# Minibinder design against HypA

The binder covered a surface running from the target's N-terminal helix and a neighbouring helix across to the exposed edge of its C-terminal strand. The target was the hydrogenase maturation factor HypA from Vibrio sp. vnigr-6D03. Every structure and every effect on binding described here was computed, not measured.

Target sequence: MHEMSICESIVQTLDQQAQQQSFSRVKTVCLEIGQLASVEIDALTFCFDVVANDTIAHGAELVIERVAGSAWCEPCQRTVALEARYSPCQYCGSFGLLLTGGDEMRIKEVEVN

Starting binder, 63 residues: NRRIPVNASAEPNFTREQWERIVAKRIRIVENARGSKDPKKYELALGMLLGEFADFLKREAAQ

Here is the predicted structure of the unmutated complex.
Amino acid sequence: MHEMSICESIVQTLDQQAQQQSFSRVKTVCLEIGQLASVEIDALTFCFDVVANDTIAHGAELVIERVAGSAWCEPCQRTVALEARYSPCQYCGSFGLLLTGGDEMRIKEVEVN
Amino acid sequence: NRRIPVNASAEPNFTREQWERIVAKRIRIVENARGSKDPKKYELALGMLLGEFADFLKREAAQ
């Protein structure tokens, strides 16, 4: 799956940030991962340990903040909570809602020494 | 300790050259897992390598 590619992307971004912000070692990596993102957290965490070996992020703690799913329901004219990407609106039963949150895959911040 | 905001996407966006280096590194990871006494680690590493290769081929075909 793409969890390993996500971890490679994270390390690449951290290398770029290290040059710009003058750090050489990462203690913590904080991610925002939406509840509706197609990512297995346990697999991501395992992949990160493997991919980060021999990098500035070797041994770094991966901290994951989950972001709740939300979508715009056009018939209801409101934003509704969404537990699964293709679920119907809990109020009117409409499908095809417009996702407004919960699909995030972002590096929020890092802690360095 | 210092906290540095990054606020960047973690979505992969690799060039062909970057992807080639990633695949080479992943092959080494599989080789190391093969040497362990835990055959599940080998199966997992191999599965990750093959899945990522398939994703790469899909992206190349879309160009």

In the starting model, the binder's extended N-terminal segment paired backbone to backbone with the target between M105 and V112. A loop and two helices then lay against the target's helices, around M4, S5, E8, F46 and V50. Each trial applied one or two swaps to the binder and was compared with the running best.

Trial 1. With W19Y, the binder was predicted to rank alongside the running best, and the swap was not kept. W19, in the binder's first helix, only grazed target S5, and the smaller tyrosine made no consistent contact, so little changed at the interface.

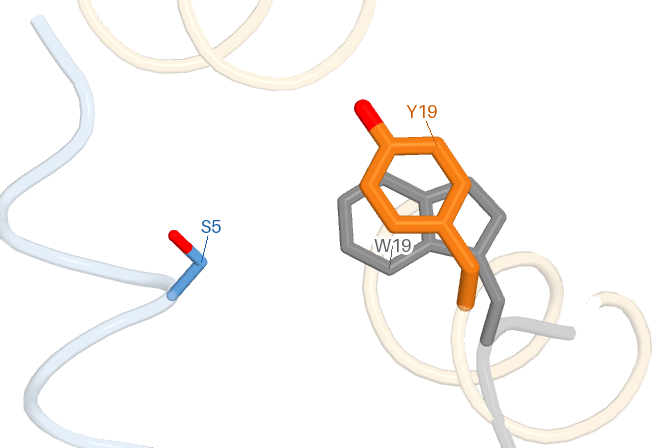
W19Y near target S5, with the old side chain in gray, the new one in orange and target residues in blue. These views use one predicted model apiece and draw its polar contacts as dashes; some don't hold up in repeat predictions, and the text doesn't count them.

Trial 2. P5Y+L44F left the binder about equally potent in the prediction, and neither was kept. Binder position 5, in the first strand, stayed at the margin of target K108 and E109. In the second helix, phenylalanine rested against target F46 as leucine had. Binder R3 lost its salt bridges to target E109 and E111, which suggested that they were dispensable here.

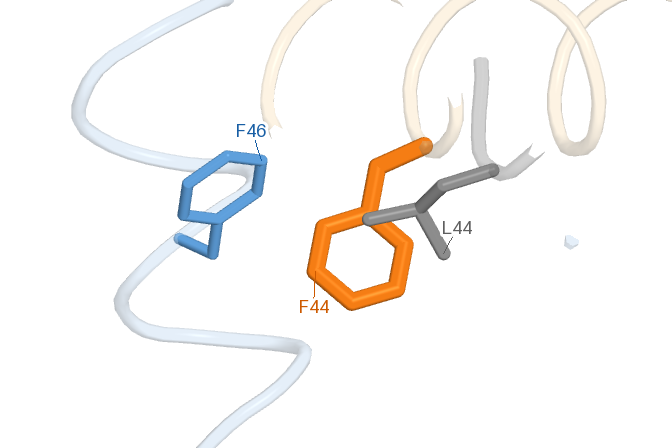
L44F beside target F46.

Trial 3. When P5K was made, modelled recognition of the target continued essentially unaltered, so proline stayed. The lysine only brushed target K108 and E109, forming no salt bridge with the glutamate, while binder R3 again lost hold of target E111.

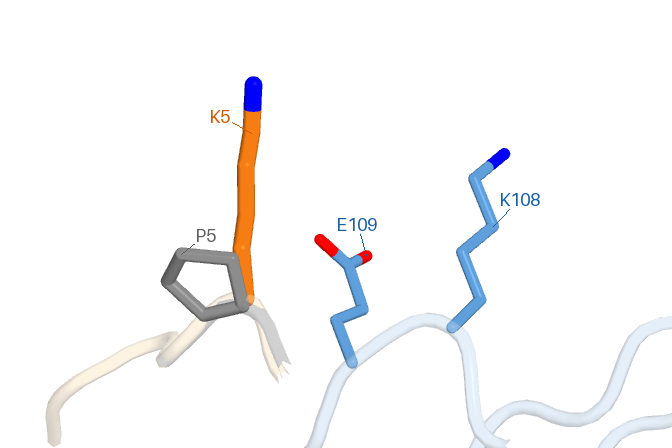
P5K with target K108 and E109.

Trial 4. Under V6I+R26H, predicted affinity went up, and the pair became the running best. In the loop between the binder's strands, isoleucine kept valine's contacts with target Q17, I107, E109 and V110 and its backbone bond to K108. In the first helix, histidine stayed against target M4 but gave up arginine's hydrogen bond to S5. Nearby, binder K25 gained a salt bridge with target E8 and contact with M4. A fuller fit at position 6 or the rearrangement around position 26 could have helped, but the trial did not separate them.

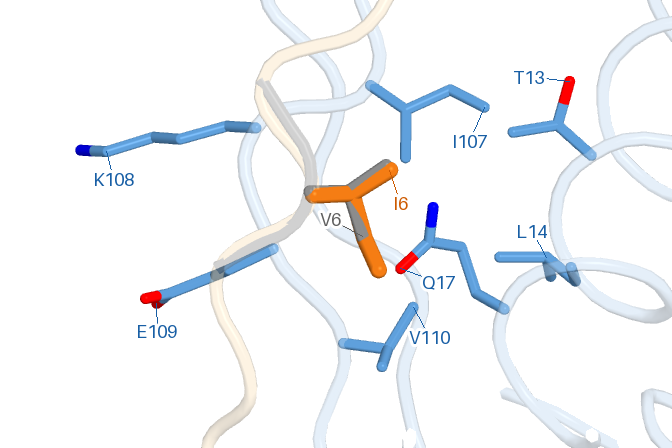
V6I among target T13, L14, Q17 and I107 to V110.

Trial 5. The predicted binding call for Y42F was no change, and tyrosine was retained. Neither ring at this position in the binder's second helix touched the target consistently, so the hydroxyl apparently had no partner to lose.

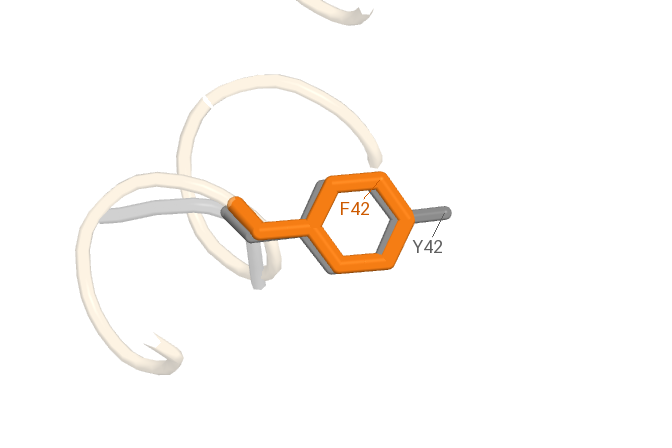
Y42F, with no target residue close enough to be drawn.

Trial 6. With W19Y, now added to V6I+R26H, the binder was predicted to rank above the running best, and the swap was carried forward. Both rings only skimmed target S5. The differences lay elsewhere: binder H26 gained a hydrogen bond to target E8, K25 shifted from target M4 toward E8, and L49 met M4. Since the same swap had been neutral in trial 1, the smaller ring probably helped indirectly, in a way that depended on the earlier swaps.

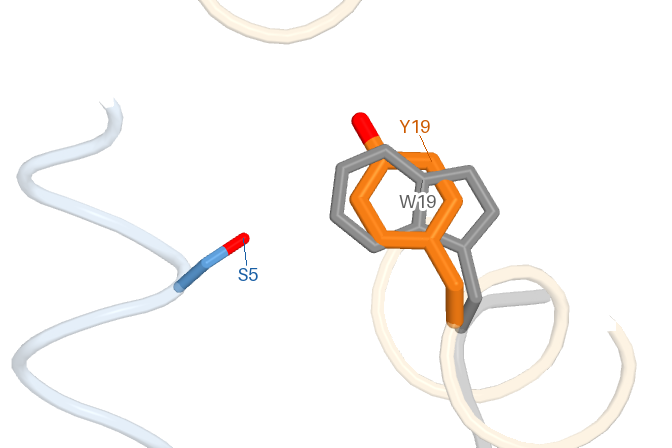
W19Y next to target S5.

Trial 7. I22M rendered the binder less potent in the prediction and was dropped. Isoleucine in the binder's first helix lay against target E8, whereas methionine also reached M4 and S5. The wider contact did not explain the loss. Possibly the long, flexible chain crowded this patch or supported the helix's position less well.

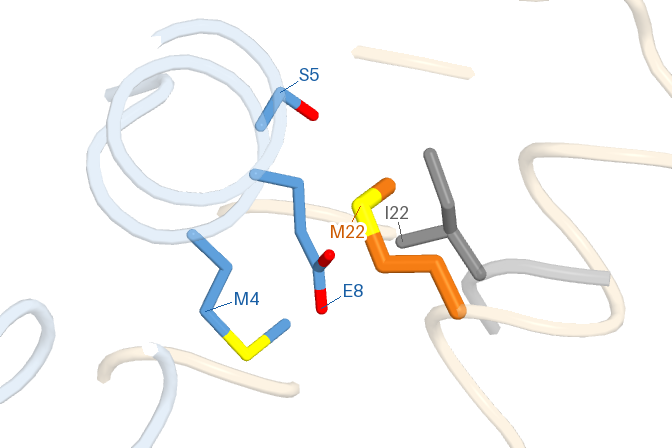
I22M with target M4, S5 and E8.

Trial 8. When E52D was made, modelled recognition improved greatly, giving a new running best. From the binder's second helix, both acids hydrogen-bonded to the backbone of target M4 and S5 and to the S5 side chain. Exposed backbone amides at the start of a helix are natural partners for a carboxylate. Aspartate, one carbon shorter, may have capped this helix with less flexibility and let the binder sit closer. Consistent with that, binder Y19 settled against target S5, and binder K41 gained a salt bridge to target D49 and contact with V50.

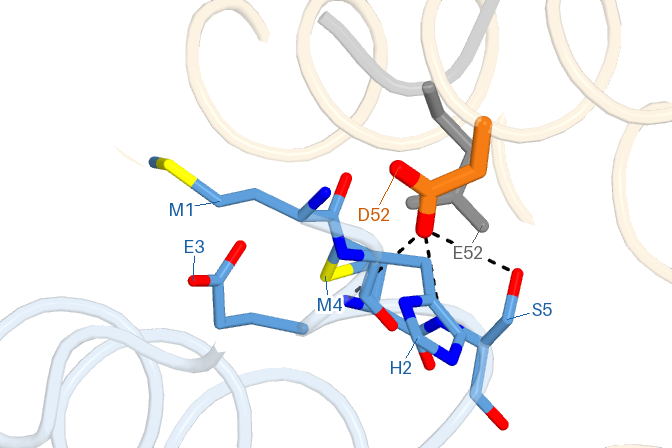
E52D beside target M1, H2, E3, M4 and S5.

Trial 9. Under S9W, predicted affinity went down sharply, and serine stayed. This residue of the binder's second strand had made only glancing contacts, while tryptophan spread over target E104, M105 and R106. However, the backbone of binder A10 lost its hydrogen bond to the target's own S9, and binder Y19 and K41 lost packing against target S5 and F46. The bulky ring probably displaced the adjoining loop.

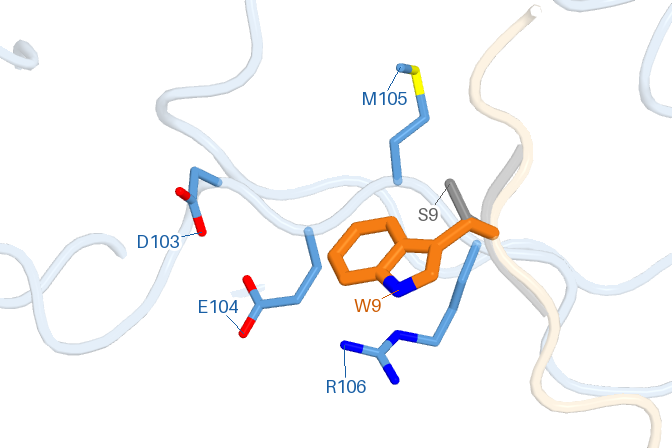
S9W with target D103, E104, M105 and R106.

Trial 10. The predicted call for I4S+E11D was no change, and neither was adopted. In the binder's first strand, serine gave up hydrophobic contact with target F23 and V112, but hydrogen-bonded to Q21 and kept the backbone pairing with V110. In the loop, the shorter acid traded a hydrogen bond to target H2 for contact with M105. Either these side chains mattered little or the gains and losses cancelled.

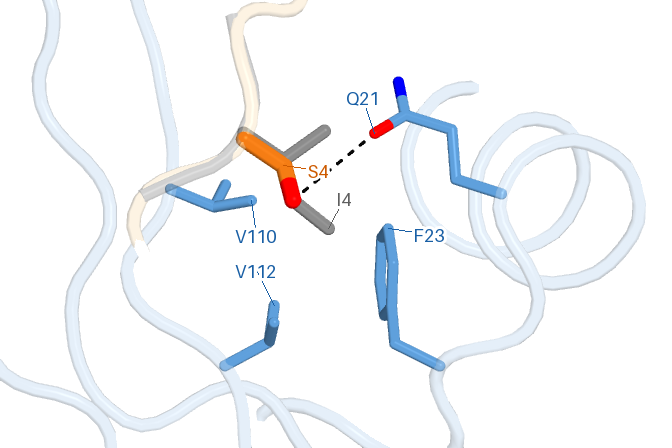
I4S among target Q21, F23, V110 and V112.

Trial 11. With S9R+I22L, the binder was predicted to rank far below the running best, and both were discarded. Arginine gained no firm contact with target M105 or R106, and the latter carries the same charge. Leucine added target M4 to the contact with E8, much as methionine had. As in trial 9, binder A10 lost its bond to target S9 and binder Y19 left target S5. Both positions had already fared badly when changed alone, so either swap could have contributed.

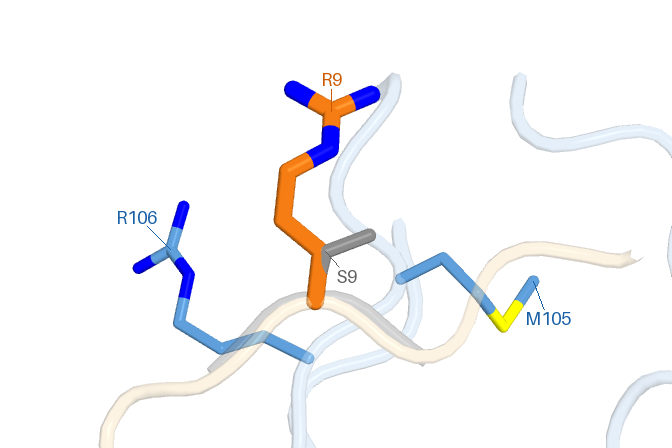
S9R near target M105 and R106.

Trial 12. R2K+K25R rendered the binder far less potent in the prediction and was not kept. Both swaps preserved charge and contacts: binder position 2 still paired with target V112, and position 25 still formed a salt bridge with target E8. Elsewhere, binder K41 lost target F46 and D49, and binder Y19 moved from target S5 to M4. The larger arginine may have shifted the helices, although its effect was not isolated.

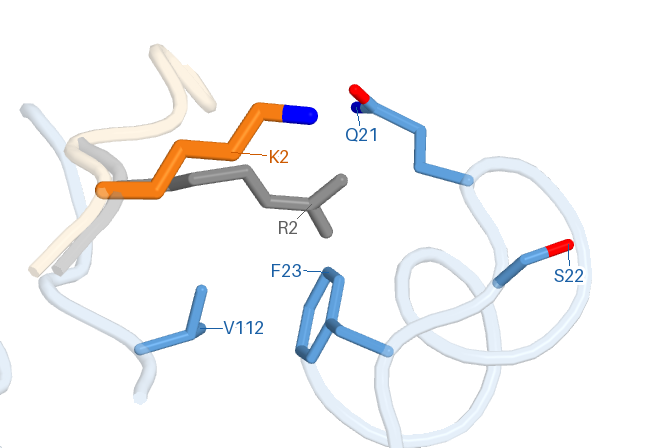
R2K with target Q21, S22, F23 and V112.

Trial 13. When K41R was made, modelled recognition remained about the same, and lysine stayed. From the binder's second helix, arginine kept the salt bridge to target D49 and the contact with F46, losing only V50. Either long, positive side chain appeared to suit this acid beside a hydrophobic patch.

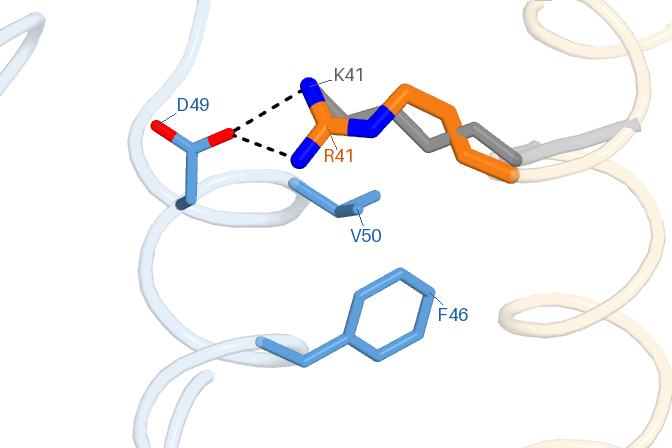
K41R with target F46, D49 and V50.

Trial 14. Under N7H+L49E, predicted affinity fell steeply, and the pair was rejected. Histidine in the binder's second strand kept the pairing with target I107 and K108 but lost a backbone hydrogen bond to R106. In the second helix, glutamate gave up leucine's contact with target M4. A charged group is a poor partner for methionine, though either swap might have caused the drop.

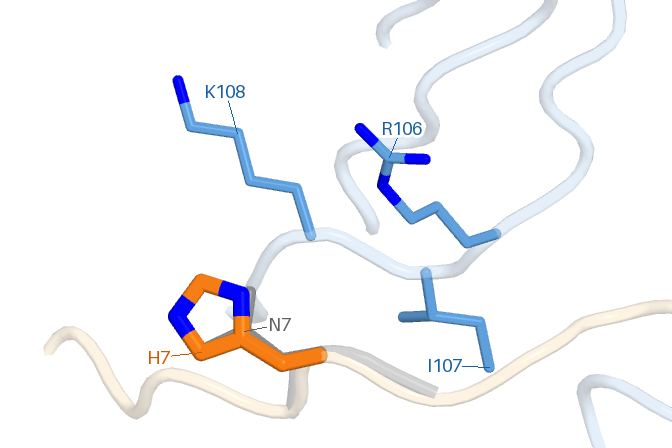
N7H with target R106, I107 and K108.

Trial 15. The predicted call for I6V+K25L was a large loss, so neither was kept. Restoring valine at binder position 6 preserved the same contacts along the target strand. Leucine could not replace the salt bridge from binder K25 to target E8, and binder H26 lost its bond to E8 too. The binder's contacts from Y19 to target S5 and from K41 to D49 also disappeared. Leaving E8 without these partners was a plausible cause, but the return to valine could not be excluded.

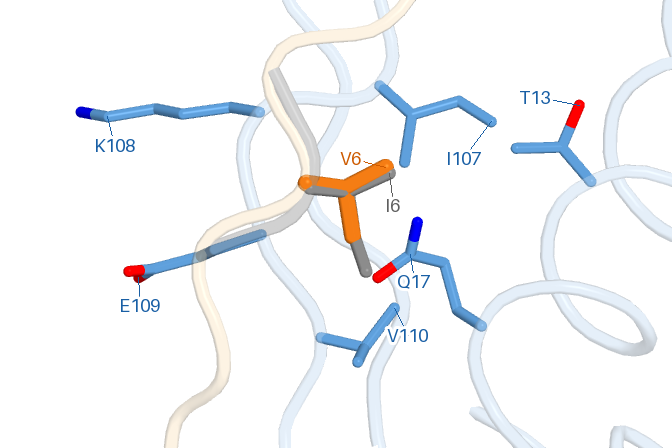
I6V among target T13, Q17 and I107 to V110.

Trial 16. With I6L, the binder was predicted to rank level with the running best, and isoleucine was retained. Leucine no longer touched target E109 but kept Q17, I107, V110 and the backbone bond to K108. This largely hydrophobic site seemed to accept either branching pattern.

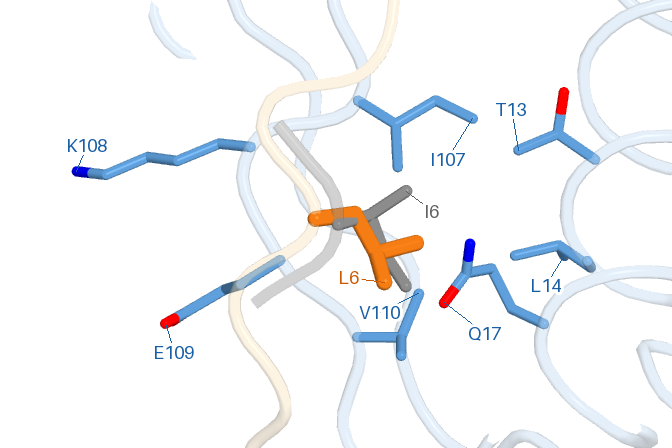
I6L among target T13, L14, Q17 and I107 to V110.

Trial 17. L49H rendered the binder far less potent in the prediction and was dropped. Histidine still touched target M4, but binder D52, about a helical turn away, lost its packing against target S5. The polar, rigid ring probably suited the methionine poorly and disturbed the neighbouring helix cap. This agreed with trial 14, where leucine had also given way to a polar residue.

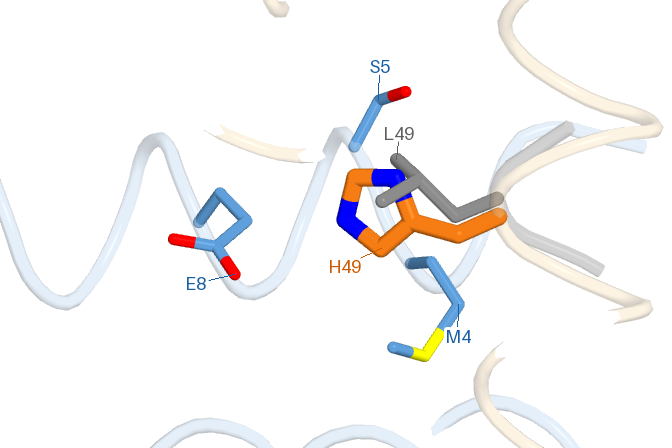
L49H with target M4, S5 and E8.

The best design overall came from trial 8 and carried V6I+W19Y+R26H+E52D. It was predicted to bind far better than the starting design, and its interface was modelled with confidence.

Final sequence: NRRIPINASAEPNFTREQYERIVAKHIRIVENARGSKDPKKYELALGMLLGDFADFLKREAAQ

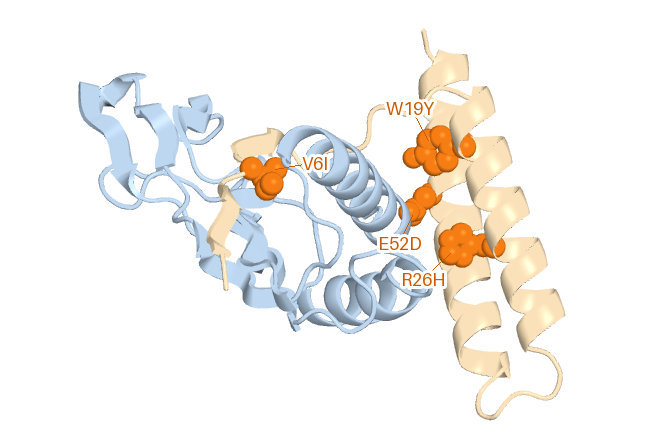
The final complex, with the target in pale blue, the binder in pale orange and side chains that differ from the start as orange spheres.

Along the target's strand edge, the predictions favored continued backbone pairing from M105 to V112, with isoleucine or leucine at binder position 6 against target I107 and V110. Binder positions 4, 5 and 11 appeared tolerant, as did 42 and 44 in the second helix.

At the target's first helix, the predictions most clearly favored a short acid, binder D52, bonded to target M4 and S5. They also favored hydrophobic L49 against target M4 and compact I22 against E8. Binder K25 and H26 supplied polar partners for target E8, though neither was tested alone, and in their company tyrosine was preferred at binder position 19. Target D49 accepted lysine or arginine from binder position 41.

The predictions argued against bulky residues at binder position 9, polar residues at 49 and methionine at 22. Replacing K25, even with arginine, was also suspect, though it was only tried in pairs. Extra contact from a swapped side chain was no guarantee of better predicted binding, especially when the binder's existing contacts around target S5 and S9 were lost.